Scientist: The target is a bacterial Imm33-like domain-containing protein: MQNAARTLPNARQKQTCDKYQLPQHPPEDMVAIALDTLQSSPIYGTRIALPENGTISWFIHCGEHSSESGFYQALHTCHLEDTLPEVVPYLFLPEGTKFIIDRAGYEDVWTDETE

The starting binder is a nanobody: QVQLQESGGGLVQPGSSLRLSCAASGFTFSKYDMHWVRQAPGKGPEWVSIINRDGSRKNYATSVKGRFSISRDNPSKTLYLQMNSLRPEDSAVYYCARYDSSDEEDNGGPGWKYYRGQGTQVTVSS

Numbering each chain sequentially, how does it sit?

Colleague: Its CDR3 lays Tyr99 and Trp112 against the target's Tyr44 and His61, and Pro110 against target Thr46, Ile48 and Phe59. CDR1 and CDR2 cover target Ile100, Tyr106 and Asp108. Every structure and effect here comes from computational prediction, not measurement.

Scientist: Take phenylalanine in place of the binder's Asn52, tryptophan in place of Tyr99 and phenylalanine in place of Pro110. Helpful, harmful or neutral?

Colleague: Very harmful, by prediction. Tyr99 hydrogen-bonds to target His61 and the Gly63 and His65 backbone, which tryptophan probably cannot reproduce. The mutant has no reliable pose, though, and any of these bulkier residues could be responsible.

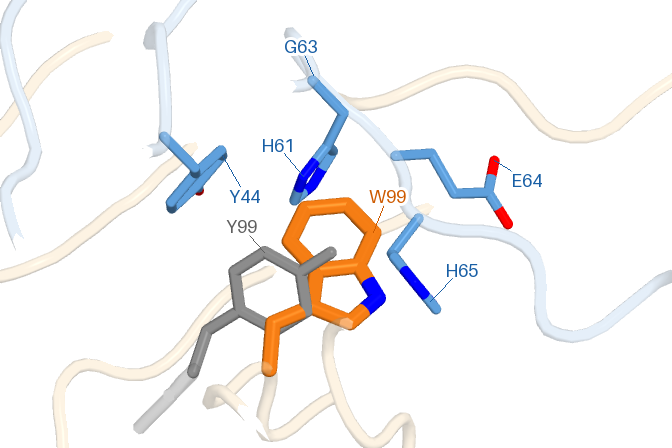
Tryptophan (orange) in place of Tyr99 (gray), with target Tyr44, His61 and His65 (blue). Dashes in these pictures mark polar contacts in a single prediction; the text follows the consensus of the predictions, so the two can differ.

Scientist: With glutamate in place of Arg57 and aspartate in place of Asn107, would it lose grip?

Colleague: Yes, the predicted grip loosens. Arg57 rests on target Tyr106, and Asn107 hydrogen-bonds to the target's Ser67 and Glu68 backbone. The new contacts are uncertain, but added acids may suit these already acidic surroundings poorly.

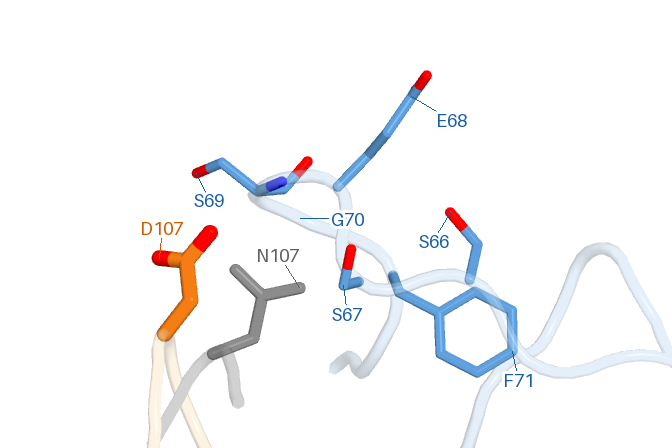
Aspartate in place of Asn107, beside target Ser66 through Phe71.

Scientist: How do you rate glutamate in place of Tyr99, tyrosine in place of Glu104 and glycine in place of Asn107?

Colleague: Most likely harmful to predicted binding. Glu104 has no steady partner to lose, whereas Tyr99 gives up its ring against target Tyr44. That may matter, although the mutant cannot be placed confidently.

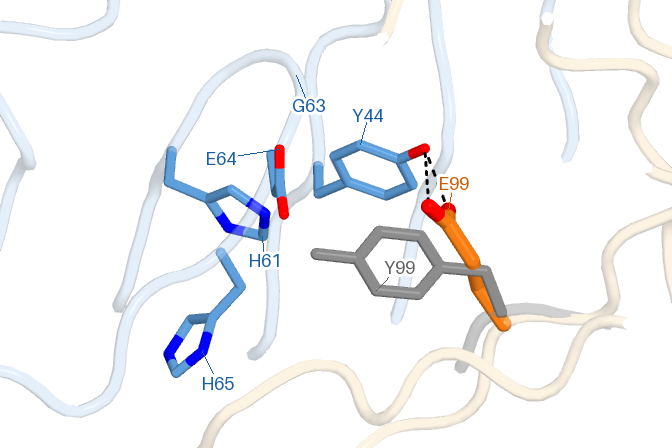
Glutamate in place of Tyr99, near target Tyr44, His61 and Glu64.

Scientist: Is binding poorer than the parent sequence's with phenylalanine in place of Ile50, tyrosine in place of Lys58 and methionine in place of Trp112?

Colleague: Yes, far poorer as modelled, with no settled pose. Methionine probably cannot match tryptophan's broad contact with target Tyr44, His61 and His65, and phenylalanine may crowd Ile50's spot against target Ile100 and Tyr106.

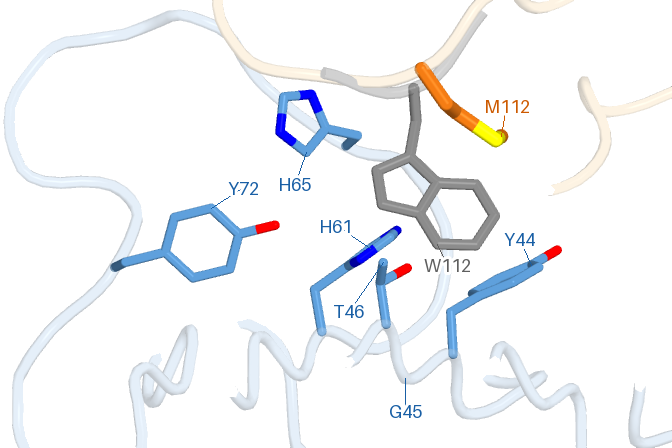
Methionine in place of Trp112, laid onto the earlier pose beside target Tyr44, His61 and His65.

Scientist: How do serine in place of Asn52 and leucine in place of Tyr99 affect the bound state?

Colleague: It is predicted to be greatly destabilised. Asn52 ordinarily touches target Tyr106. The new arrangement is unclear, but leucine has no hydroxyl, so hydrophobicity alone may be insufficient at position 99.

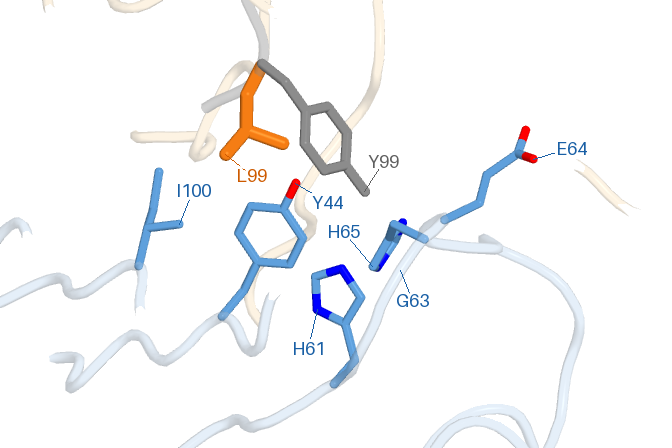
Leucine in place of Tyr99, near target Tyr44, His61 and Ile100.

Scientist: Could histidine in place of Asn107 and valine in place of Pro110 cost some grip?

Colleague: Yes, the computed grip loosens. Proline's ring may shape CDR3 against target Thr46, Ile48 and Phe59, and histidine may disrupt Asn107's hydrogen bonds. Without a dependable pose, both remain guesses.

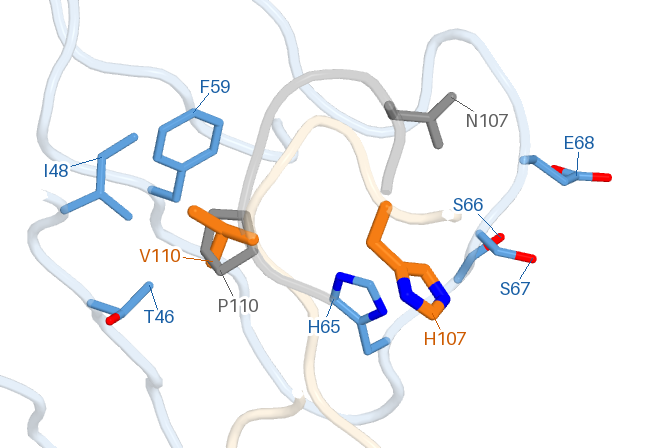
Valine in place of Pro110 and histidine in place of Asn107, near target Thr46, Phe59 and Ser67.

Scientist: Do arginine in place of Asp33, aspartate in place of Asn59 and glycine in place of Asn107 help, hurt or do nothing?

Colleague: They are predicted to help, and all enter the parent sequence. Asp33 sits near the target's like-charged Asp108; arginine instead forms salt bridges with Asp108 and Glu115 and meets target Trp110, while binder Arg53 relinquishes Asp108 and Trp110. That plausibly outweighs Asp59 trading a hydrogen bond with target Asp102 for repulsion. Gly107 loses asparagine's hydrogen bonds, but the nearby binder backbone gains others to target His65 and Tyr72.

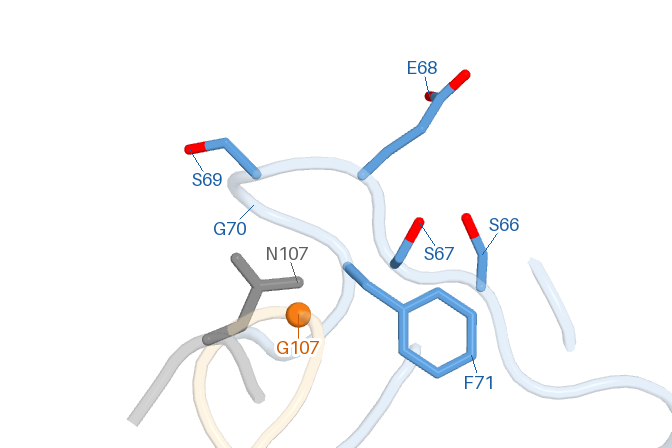
Glycine in place of Asn107, beside target Ser66 through Phe71.

Scientist: Would it lose grip with lysine in place of Ile50, leucine in place of Arg57 and asparagine in place of Asp106?

Colleague: Yes, the modelled grip loosens. Lys50 gains a salt bridge to target Asp108 but abandons Ile100 and Tyr106, and Leu57 also leaves that tyrosine. The pose shifts, and binder Tyr99 loses its bond to target His61. The new charge pair apparently cannot compensate.

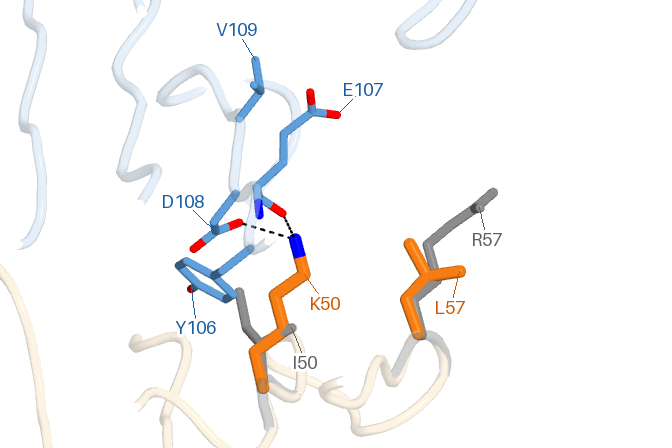
Lysine in place of Ile50 and leucine in place of Arg57, with the old binder laid onto the new pose, near target Tyr106 and Asp108.

Scientist: Rate tryptophan in place of Tyr99 with glycine in place of Pro110.

Colleague: Most likely very harmful; the prediction finds no convincing pose. Tyr99's hydroxyl disappears, as does proline's ring against target Thr46 and Phe59, and glycine may leave the loop too flexible.

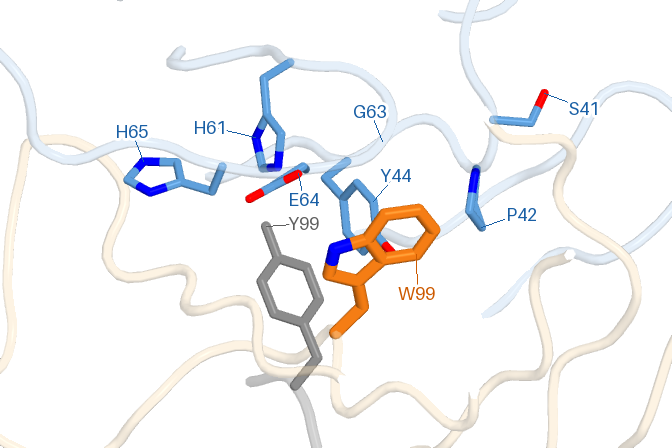
Tryptophan in place of Tyr99, near target Pro42, Tyr44 and His61.

Scientist: Does a mutant with histidine in place of Asp59 and serine in place of Trp112 bind more poorly than the parent sequence?

Colleague: Yes, predicted binding is much poorer. Histidine removes the like charge near target Asp102, but serine seems far too small to cover target Tyr44, His61 and His65. Where either ends up is unresolved.

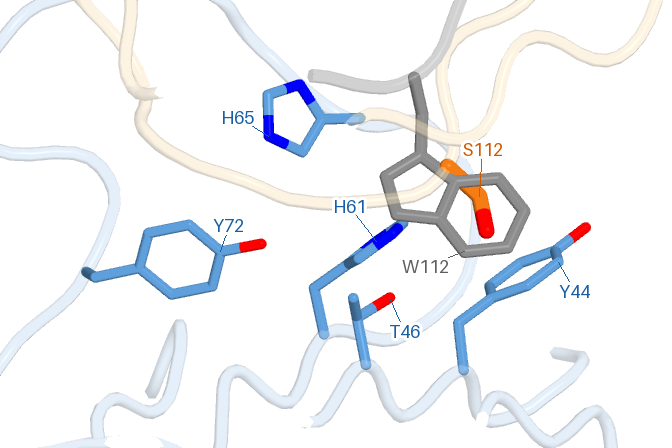
Serine in place of Trp112, near target Tyr44, His61 and His65.

Scientist: What do tyrosine in place of Glu105 and leucine in place of Tyr114 do to the bound state?

Colleague: They greatly stabilise it in the prediction, and both are kept. Glu105 has no steady partner, while Tyr105 grazes target Ile48. Leu114 touches target Glu64 less than tyrosine does, and binder Pro110 now nestles against target Tyr72. Shedding negative charge may help, but these small contact changes don't explain so large a gain.

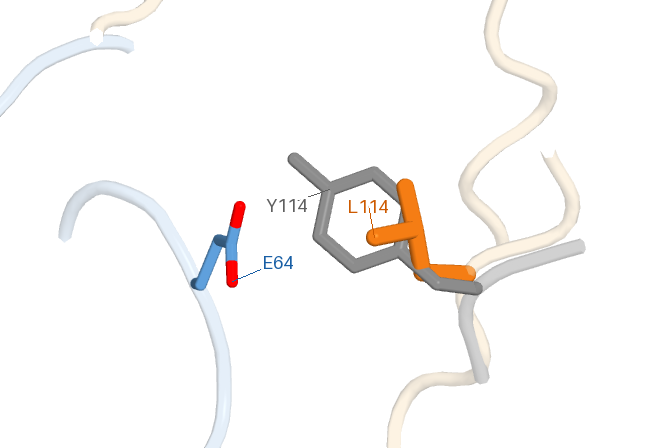
Leucine in place of Tyr114, beside target Glu64.

Scientist: Could valine in place of Ile50 and threonine in place of Pro110 cost grip?

Colleague: Yes, a large loss is expected, with no trustworthy pose. Valine offers less surface to target Ile100 and Tyr106, and polar threonine may fit poorly in proline's seat against target Phe59 and Tyr72.

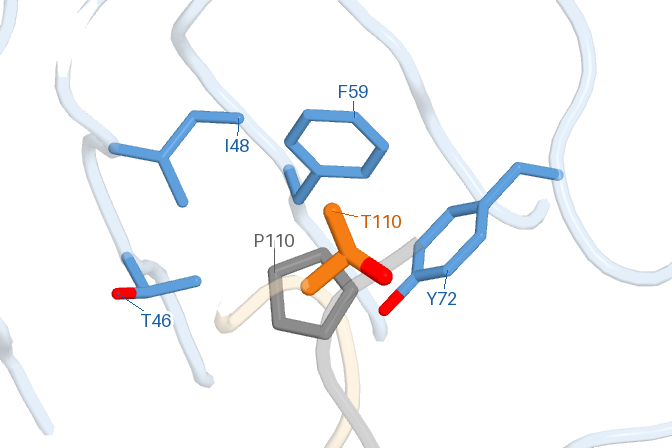
Threonine in place of Pro110, near target Thr46, Phe59 and Tyr72.

Scientist: Phenylalanine in place of Lys58 with serine in place of Asp106: helpful, harmful or neutral?

Colleague: Helpful, as computed, and both join the parent sequence. Position 58 only brushes target Tyr106 either way. Ser106 keeps the backbone bond to target His65 and contact with Ser67, though it no longer lies against that histidine. The contacts offer no clear reason for the gain.

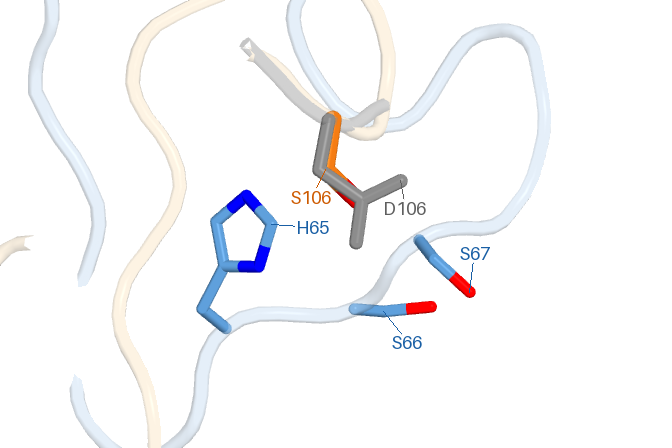
Serine in place of Asp106, beside target His65, Ser66 and Ser67.

Scientist: Would asparagine in place of Arg33 and histidine in place of Tyr105 loosen the grip?

Colleague: Yes, the predicted grip loosens sharply. Asn33 hydrogen-bonds to target Asp108 but lacks arginine's salt bridges and contact with target Trp110. Binder Arg53 switches from target Glu115 to Asp108, and His105 only skims target Ile48, where the parent sequence's tyrosine now rests. Either edit could contribute.

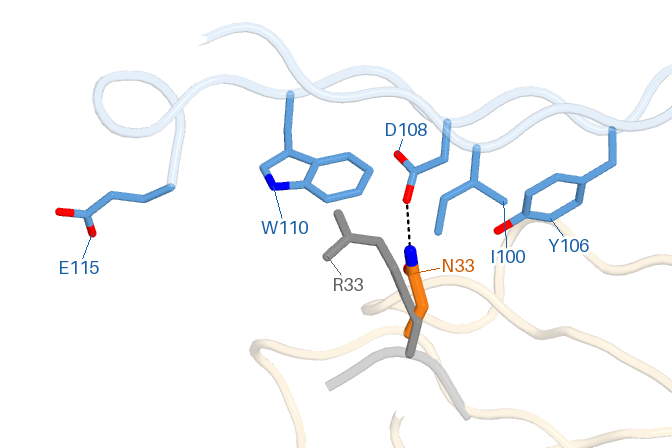
Asparagine in place of Arg33, near target Asp108, Trp110 and Glu115.

Scientist: How would you rate asparagine in place of Arg33 with asparagine in place of Asp59?

Colleague: Very harmful to modelled binding, most likely. Asn59 regains its hydrogen bond to target Asp102, yet Asn33 again forfeits the salt bridges. Since Tyr105 stays this time, losing arginine looks like the shared cause.

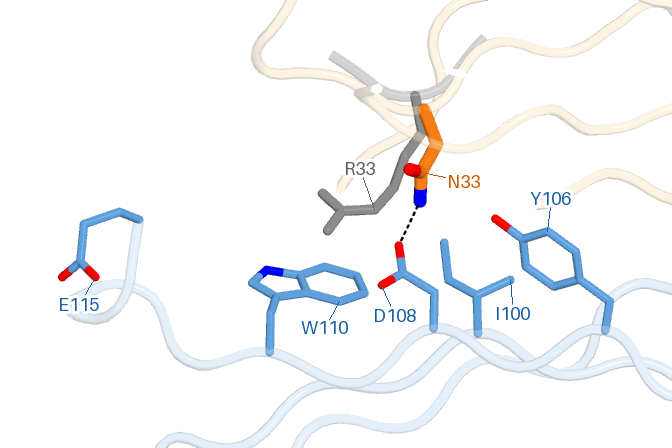
Asparagine in place of Arg33, with target Ile100, Asp108 and Glu115.

Scientist: Is binding poorer with proline in place of Arg33 and asparagine in place of Asp59?

Colleague: Yes, far poorer by prediction. Pro33 touches target Trp110 but loses Ile100 and the salt bridges. New hydrogen bonds from Asn59 to target Asp102 and binder Thr28 to target Glu113 apparently cannot replace them.

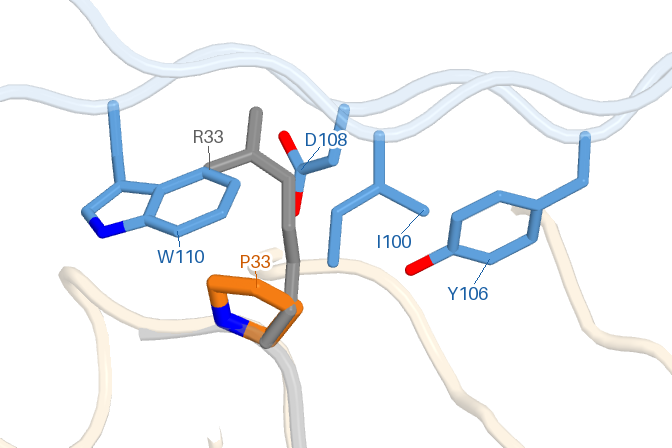
Proline in place of Arg33, with the old binder laid onto the new pose, near target Ile100, Asp108 and Trp110.

Scientist: Which design comes out best?

Colleague: The one carrying Arg33, Phe58, Asp59, Tyr105, Ser106, Gly107 and Leu114, predicted to bind far better than the start, with a confident interface: QVQLQESGGGLVQPGSSLRLSCAASGFTFSKYRMHWVRQAPGKGPEWVSIINRDGSRFDYATSVKGRFSISRDNPSKTLYLQMNSLRPEDSAVYYCARYDSSDEYSGGGPGWKLYRGQGTQVTVSS

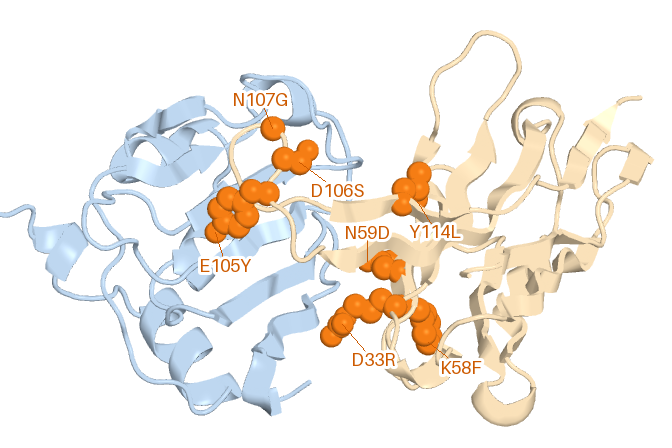
The whole final complex, target pale blue and binder pale orange, with side chains that differ from the start as orange spheres.

Scientist: So what does this target want from a binder?

Colleague: The predictions favor a long, positive side chain at binder position 33, reaching target Asp108 and Glu115. They favor keeping aromatic Tyr99 and Trp112 against target Tyr44, His61 and His65, rigid Pro110 against target Phe59 and Tyr72, and hydrophobic Ile50 over target Ile100 and Tyr106. Uncharged residues at binder positions 105 to 107 also fare well. Because the edits come in groups, these individual roles are inferences. The things to avoid appear to be removing the charge at 33, resizing or charging Ile50, and replacing the rings at 99, 110 and 112.